Designing a minibinder against a YDG domain-containing protein

The target is a YDG domain-containing protein from Physalacriaceae, with the sequence: MEAMRLMAEMDPWVKHDKFGDIDGSPVGSYWDTRKECANAGVHTQHTAGIVGSSNTGAASICTSRYYGDDDHGDVLIYVGTGGQRSQFGIPTGEQIEDQSFGHPSNAALARSKETRNPVRVIRGPSKSIYAPDKGYRYDGLYTVEDYWYDKGPQGFLQCKFRLVRKPGQPPLPEPRPLPKGRGTF

The starting binder is: GATVKQVKEQILMFRRSGELSAEEAADQIAITNGVEKKYPNWTDAQLLEELKKYPGLYNVVEYVESS

All structures and outcomes here are computational predictions, untested by experiment.

1. K38P is predicted to be strongly unfavorable for binding. Lys38, in the binder's second helix, rests against the target's Phe88, whereas the proline variant has no reliable placement on the target. Proline lacks a backbone amide hydrogen, so a distorted helix may matter as much as the lost side chain. The starting design remains the incumbent.

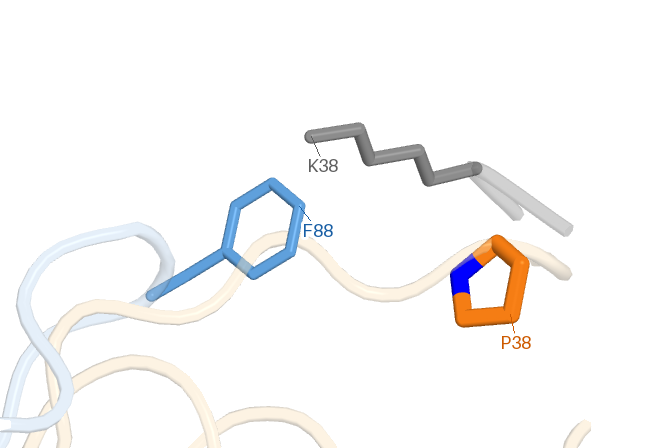
K38P on the incumbent's pose beside target Phe88, with the old side chain gray, the new one orange and target residues blue. Dashes in these pictures mark polar contacts in a single prediction; the discussion ignores those that don't recur across predictions.

2. With L20D+E23Y, the binder appears in the model to bind much less tightly. Its loop residue Leu20 only grazes target Thr47, while Glu23, in the second helix, forms a salt bridge with target Arg85. Tyrosine cannot keep that charge pairing, but the candidate docks too uncertainly to show which swap does the harm. Both are dropped.

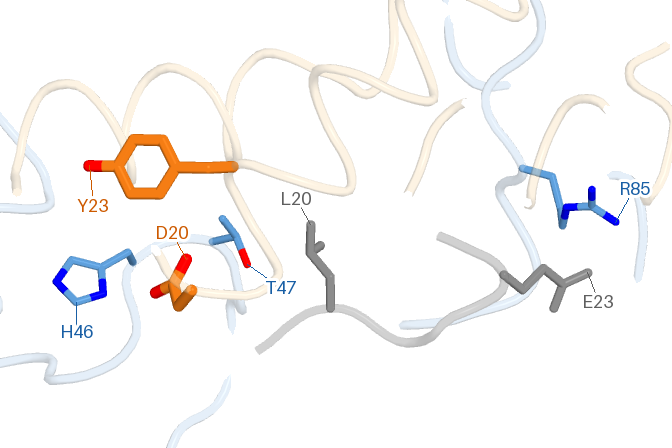
L20D+E23Y on the incumbent's pose, with target His46, Thr47 and Arg85.

3. Versus the incumbent, P55T is predicted to be about an equally good binder. The binder's loop residue Pro55 lies against target Tyr66, Thr92 and Gly93. Threonine keeps only Tyr66 of these, but its backbone hydrogen-bonds to target Ser86 and Pro91; binder Ile31 meanwhile leaves target Phe88. Gains and losses seem to cancel, and proline stays.

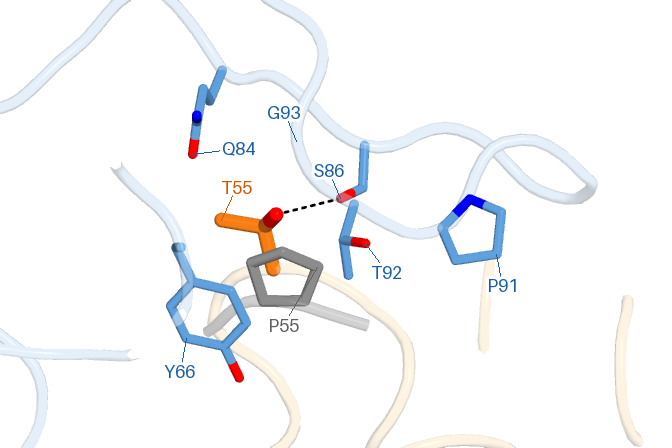
P55T, with target Tyr66, Ser86, Pro91, Thr92 and Gly93.

4. For G56R+N59D, predicted affinity improves. Gly56, in the same binder loop, has no lasting contact, whereas arginine lies along target Thr47 and hydrogen-bonds to it. In the fourth helix, Asp59 keeps the contact of Asn59 with Thr47 and adds a salt bridge to target Arg34. These gains plausibly outweigh the departure of binder Tyr54 from target Ile90 and Pro91, though neither swap is tested alone. The pair becomes part of the incumbent.

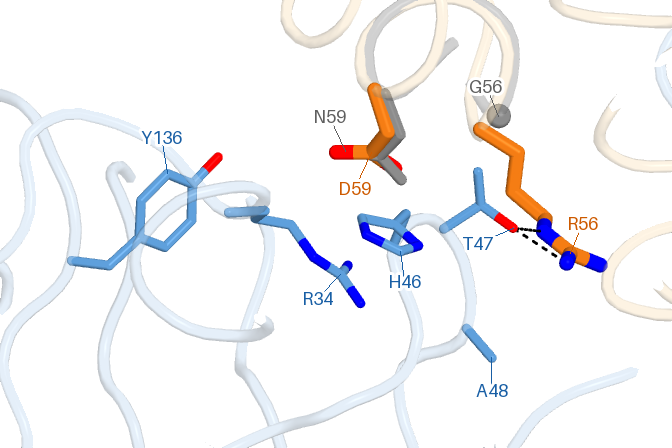
G56R+N59D, with target Arg34, His46, Thr47 and Ala48.

5. E23Q+P55G is predicted to be unfavorable for binding. Gln23 gives up the salt bridge and scarcely reaches target Arg85, while Gly55 trades proline's packing against target Tyr66 and Thr92 for glancing contacts. Binder Tyr58 gains a hydrogen bond to target Arg65, but Tyr54 and Arg56 lose theirs, and Arg56 sits near the like-charged target Arg34. Glycine may loosen the whole loop. The incumbent stands.

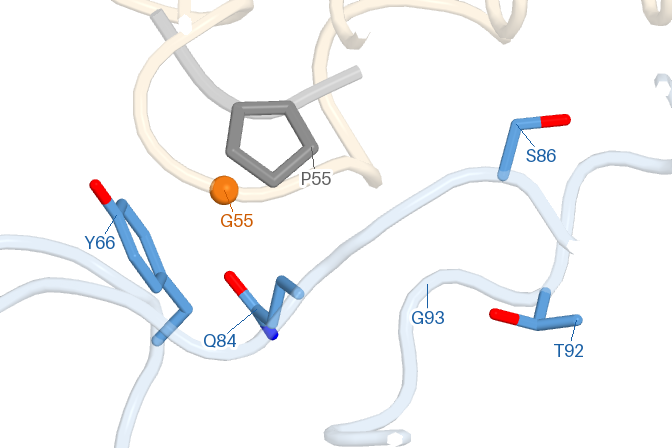
The P55G swap, with target Tyr66, Gln84 and Thr92.

6. With R56E+S66G, modelled binding is far weaker, and no dependable complex emerges. Glutamate reverses the charge of the side chain that hydrogen-bonds to target Thr47. Glycine removes the contact of binder Ser66 with target Thr33 and may fray the end of the fourth helix. Either could be responsible, and neither is kept.

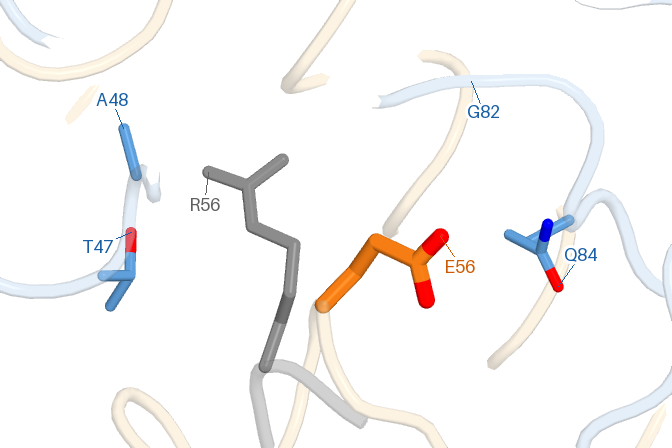
The R56E swap, with target Thr47, Ala48, Gly82 and Gln84.

7. K53R is expected to bind about as well as the incumbent. Lys53, in the binder's third helix, only brushes target Tyr66 and Thr92. Arginine keeps the charge and settles against target Pro91, and binder Tyr54 regains Ile90 and Pro91. The contacts do not explain why this added packing brings no clear benefit. Lysine stays.

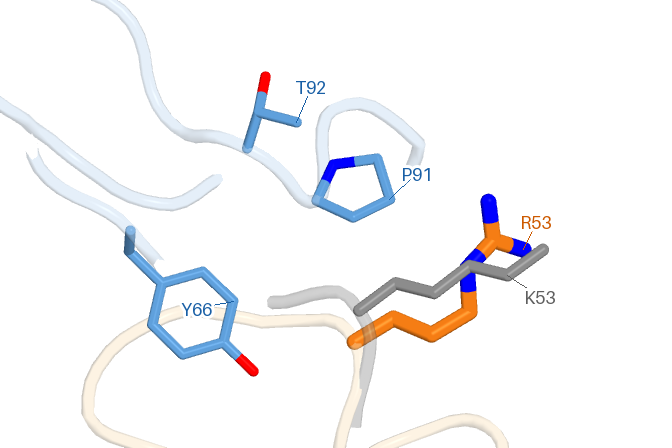
K53R, with target Tyr66, Pro91 and Thr92.

8. For E19Q+R56K, predicted affinity worsens sharply. The binder's loop residue Glu19 fits against target Gln45 and His46, hydrogen-bonding to both the backbone and side chain of the histidine; Arg56 bonds to neighboring Thr47. Both swaps look conservative, yet the candidate has no trustworthy placement and is discarded. Glutamine is a weaker acceptor than glutamate and lysine lacks arginine's flat guanidinium group, either of which could matter.

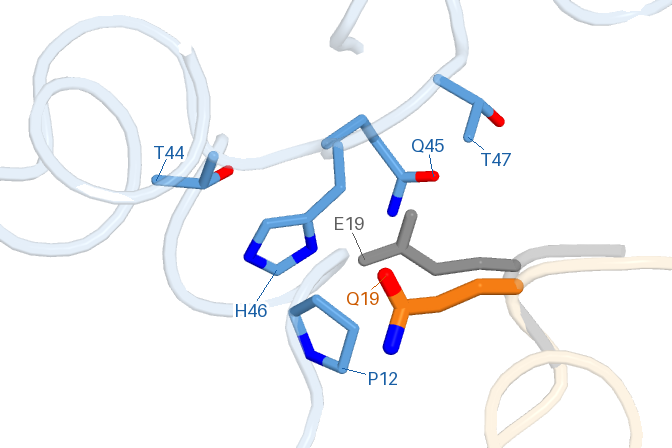
The E19Q swap on the incumbent's pose, with target Gln45, His46 and Thr47.

9. D27S+Y54H is predicted to be strongly unfavorable for binding. Asp27, in the binder's second helix, forms a salt bridge with target Arg85, and Tyr54 hydrogen-bonds to the backbone of target Gly89. Serine has no charge to offer, and histidine has a shorter reach than tyrosine. The model cannot settle on a complex, so the blame remains undivided and the incumbent unchanged.

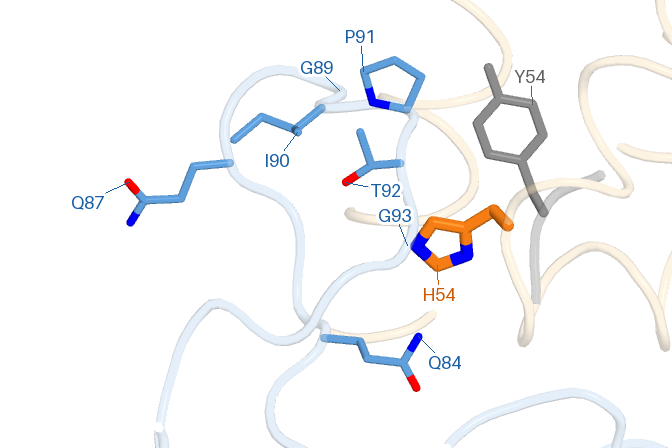
The Y54H swap, with target Gln84, Gly89, Ile90 and Pro91.

10. With E23Y+R56Q, the binder is computed to bind much less tightly, again without a credible docking. The swaps remove the charge facing target Arg85 and the arginine lying on target Thr47. Every replacement of Arg56 so far fares badly, as does each use of Tyr23, but always alongside another swap. Both are set aside.

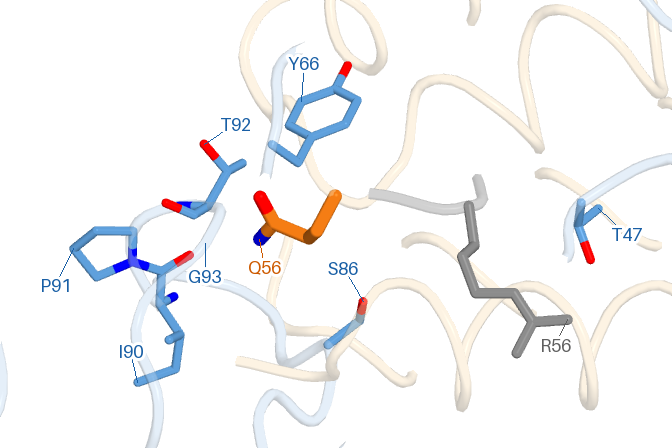
The R56Q swap on the incumbent's pose, with target Thr47, Tyr66 and Ser86.

11. Versus the incumbent, I31L+Y63R is predicted to be by far the weaker binder. Ile31, in the second helix, contacts target Ser86 and Gln87; Tyr63, in the fourth, lies against target Lys35 and His46. Leucine changes the shape of the first contact, and arginine would put positive charge beside Lys35. Repulsion is plausible, but no reliable structure supports it. The candidate is dropped.

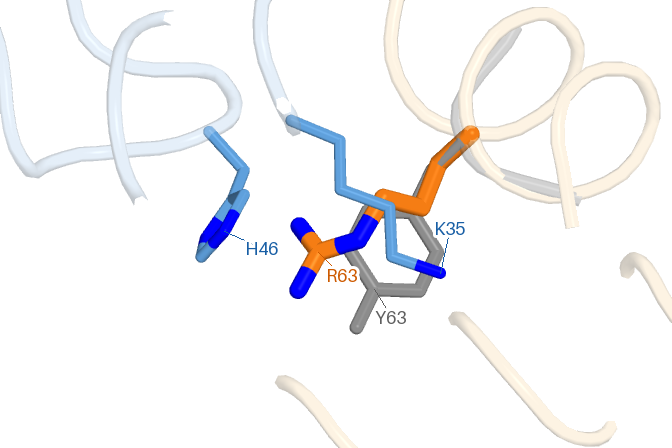
The Y63R swap on the incumbent's pose, with target Lys35 and His46.

12. For E23Q+Y54M, predicted affinity improves. Gln23 again surrenders its salt bridge, while binder Asp27 packs closer to target Arg85. Met54 exchanges tyrosine's hydrogen bond to Gly89 for packing against target Gln84 and Pro91. Binder Arg56 also reaches target Ala48, although Ile31, Val35 and Pro55 each shed some packing. A flexible, nonpolar side chain may suit this target loop. Since E23Q also appears in the weaker candidate 5, its partner swap seems to matter, though its own effect is unknown. Both swaps are carried forward.

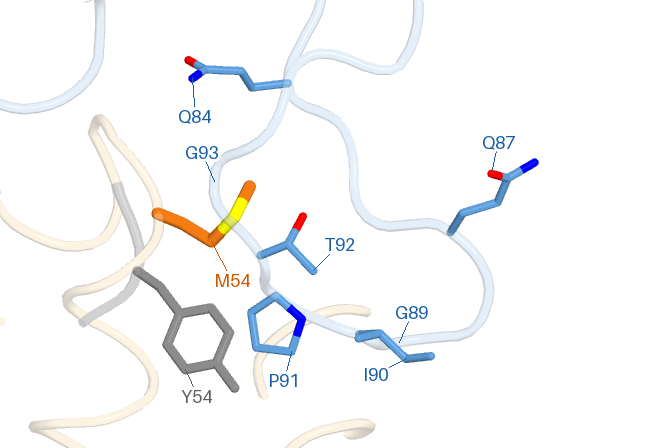
The Y54M swap, with target Gln84, Gly89 and Pro91.

13. Y58N is predicted to be favorable for binding. Tyr58, in the binder's fourth helix, leans on target Arg65 and Tyr66. Asparagine lets go of Arg65 but stays against Tyr66 and adds a hydrogen bond to it. This swap comes alone, so the gain is its own, and suggests that a compact polar group fits here better than a large ring. It joins the incumbent.

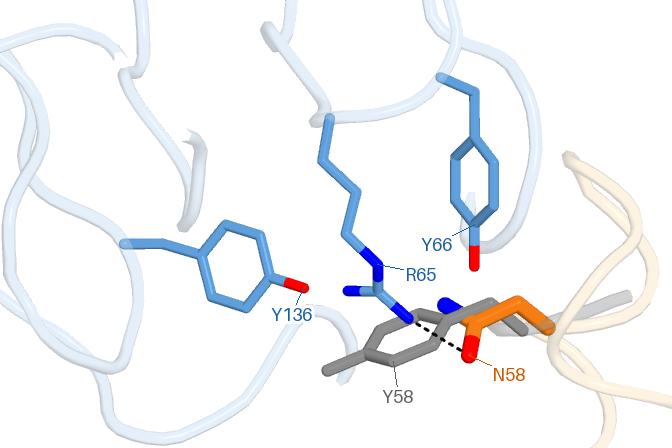
Y58N, with target Arg65, Tyr66 and Tyr136.

14. With K52W, the binder appears in the model to bind much less tightly. Lys52, in the third helix, hydrogen-bonds through its backbone to target Tyr66. Tryptophan keeps that bond, adds one to target Arg65, and packs against Arg65, Arg182 and Gly183. Binder Glu49 and Glu65 also form salt bridges with Arg182. These richer contacts do not account for the decline. Lysine is retained.

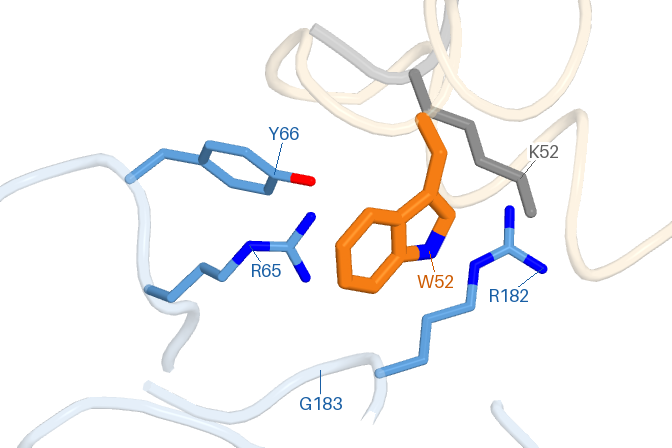
K52W, with target Arg65, Tyr66, Arg182 and Gly183.

15. Versus the incumbent, F14M+E19H is expected to be a much weaker binder. Phe14, in the first helix, covers target His46 and Thr47, while Glu19 hydrogen-bonds to His46 and touches target Trp13 and Gln45. Removing both the phenyl ring and the carboxylate probably undermines this patch, but the candidate cannot be placed with confidence. Neither swap is kept.

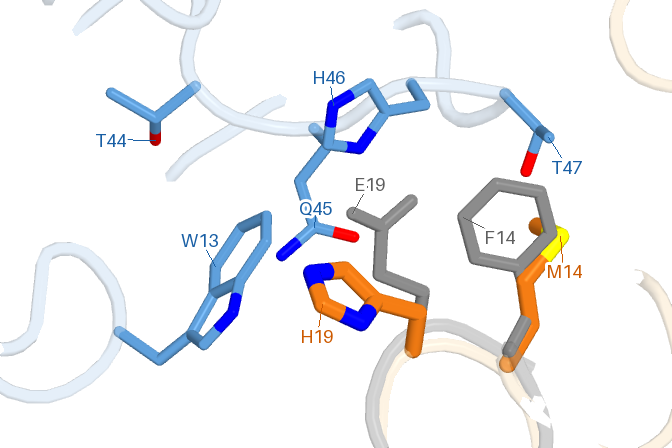
F14M+E19H on the incumbent's pose, with target Trp13, Gln45, His46 and Thr47.

The best design overall is candidate 13, carrying E23Q+Y54M+G56R+Y58N+N59D. It is predicted to bind far better than the starting design, with a confidently modelled interface. Its sequence is: GATVKQVKEQILMFRRSGELSAQEAADQIAITNGVEKKYPNWTDAQLLEELKKMPRLNDVVEYVESS

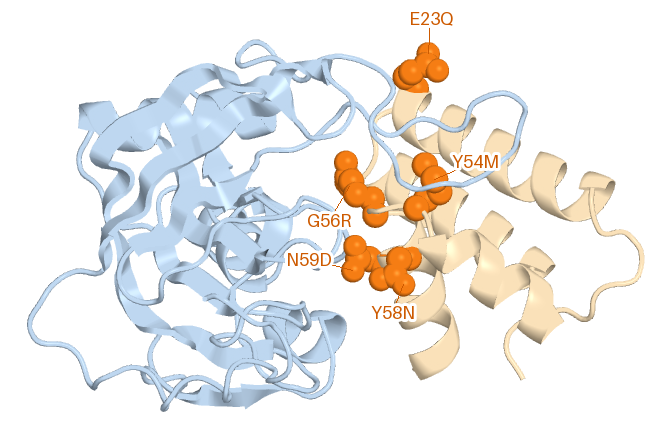
The final complex, with the target pale blue, the binder pale orange and side chains that differ from the start as orange spheres.

The predictions favor a binder that surrounds the target's His46 and Thr47, with aromatic rings at binder positions 14 and 63, glutamate at 19 and arginine at 56. Acidic side chains at 27 and 59 pair with target Arg85 and Arg34, whereas the charge at 23 can be spared, at least alongside Met54. That methionine packs against target Gln84, Arg85 and Pro91, and target Tyr66 is met by proline at 55, the backbone of Lys52 and a small hydrogen-bonding amide at 58. Of these side-chain preferences, only asparagine at 58 is supported by a gain from a single swap.

The predictions argue against proline at helical position 38 and tryptophan at 52. Less firmly, because the swaps come in pairs, they disfavor replacing Glu19 or Arg56 even with close relatives, removing the acid at 27, or placing tyrosine at 23, glycine at 55 or positive charge at 63. Extra contacts alone do not ensure better predicted binding.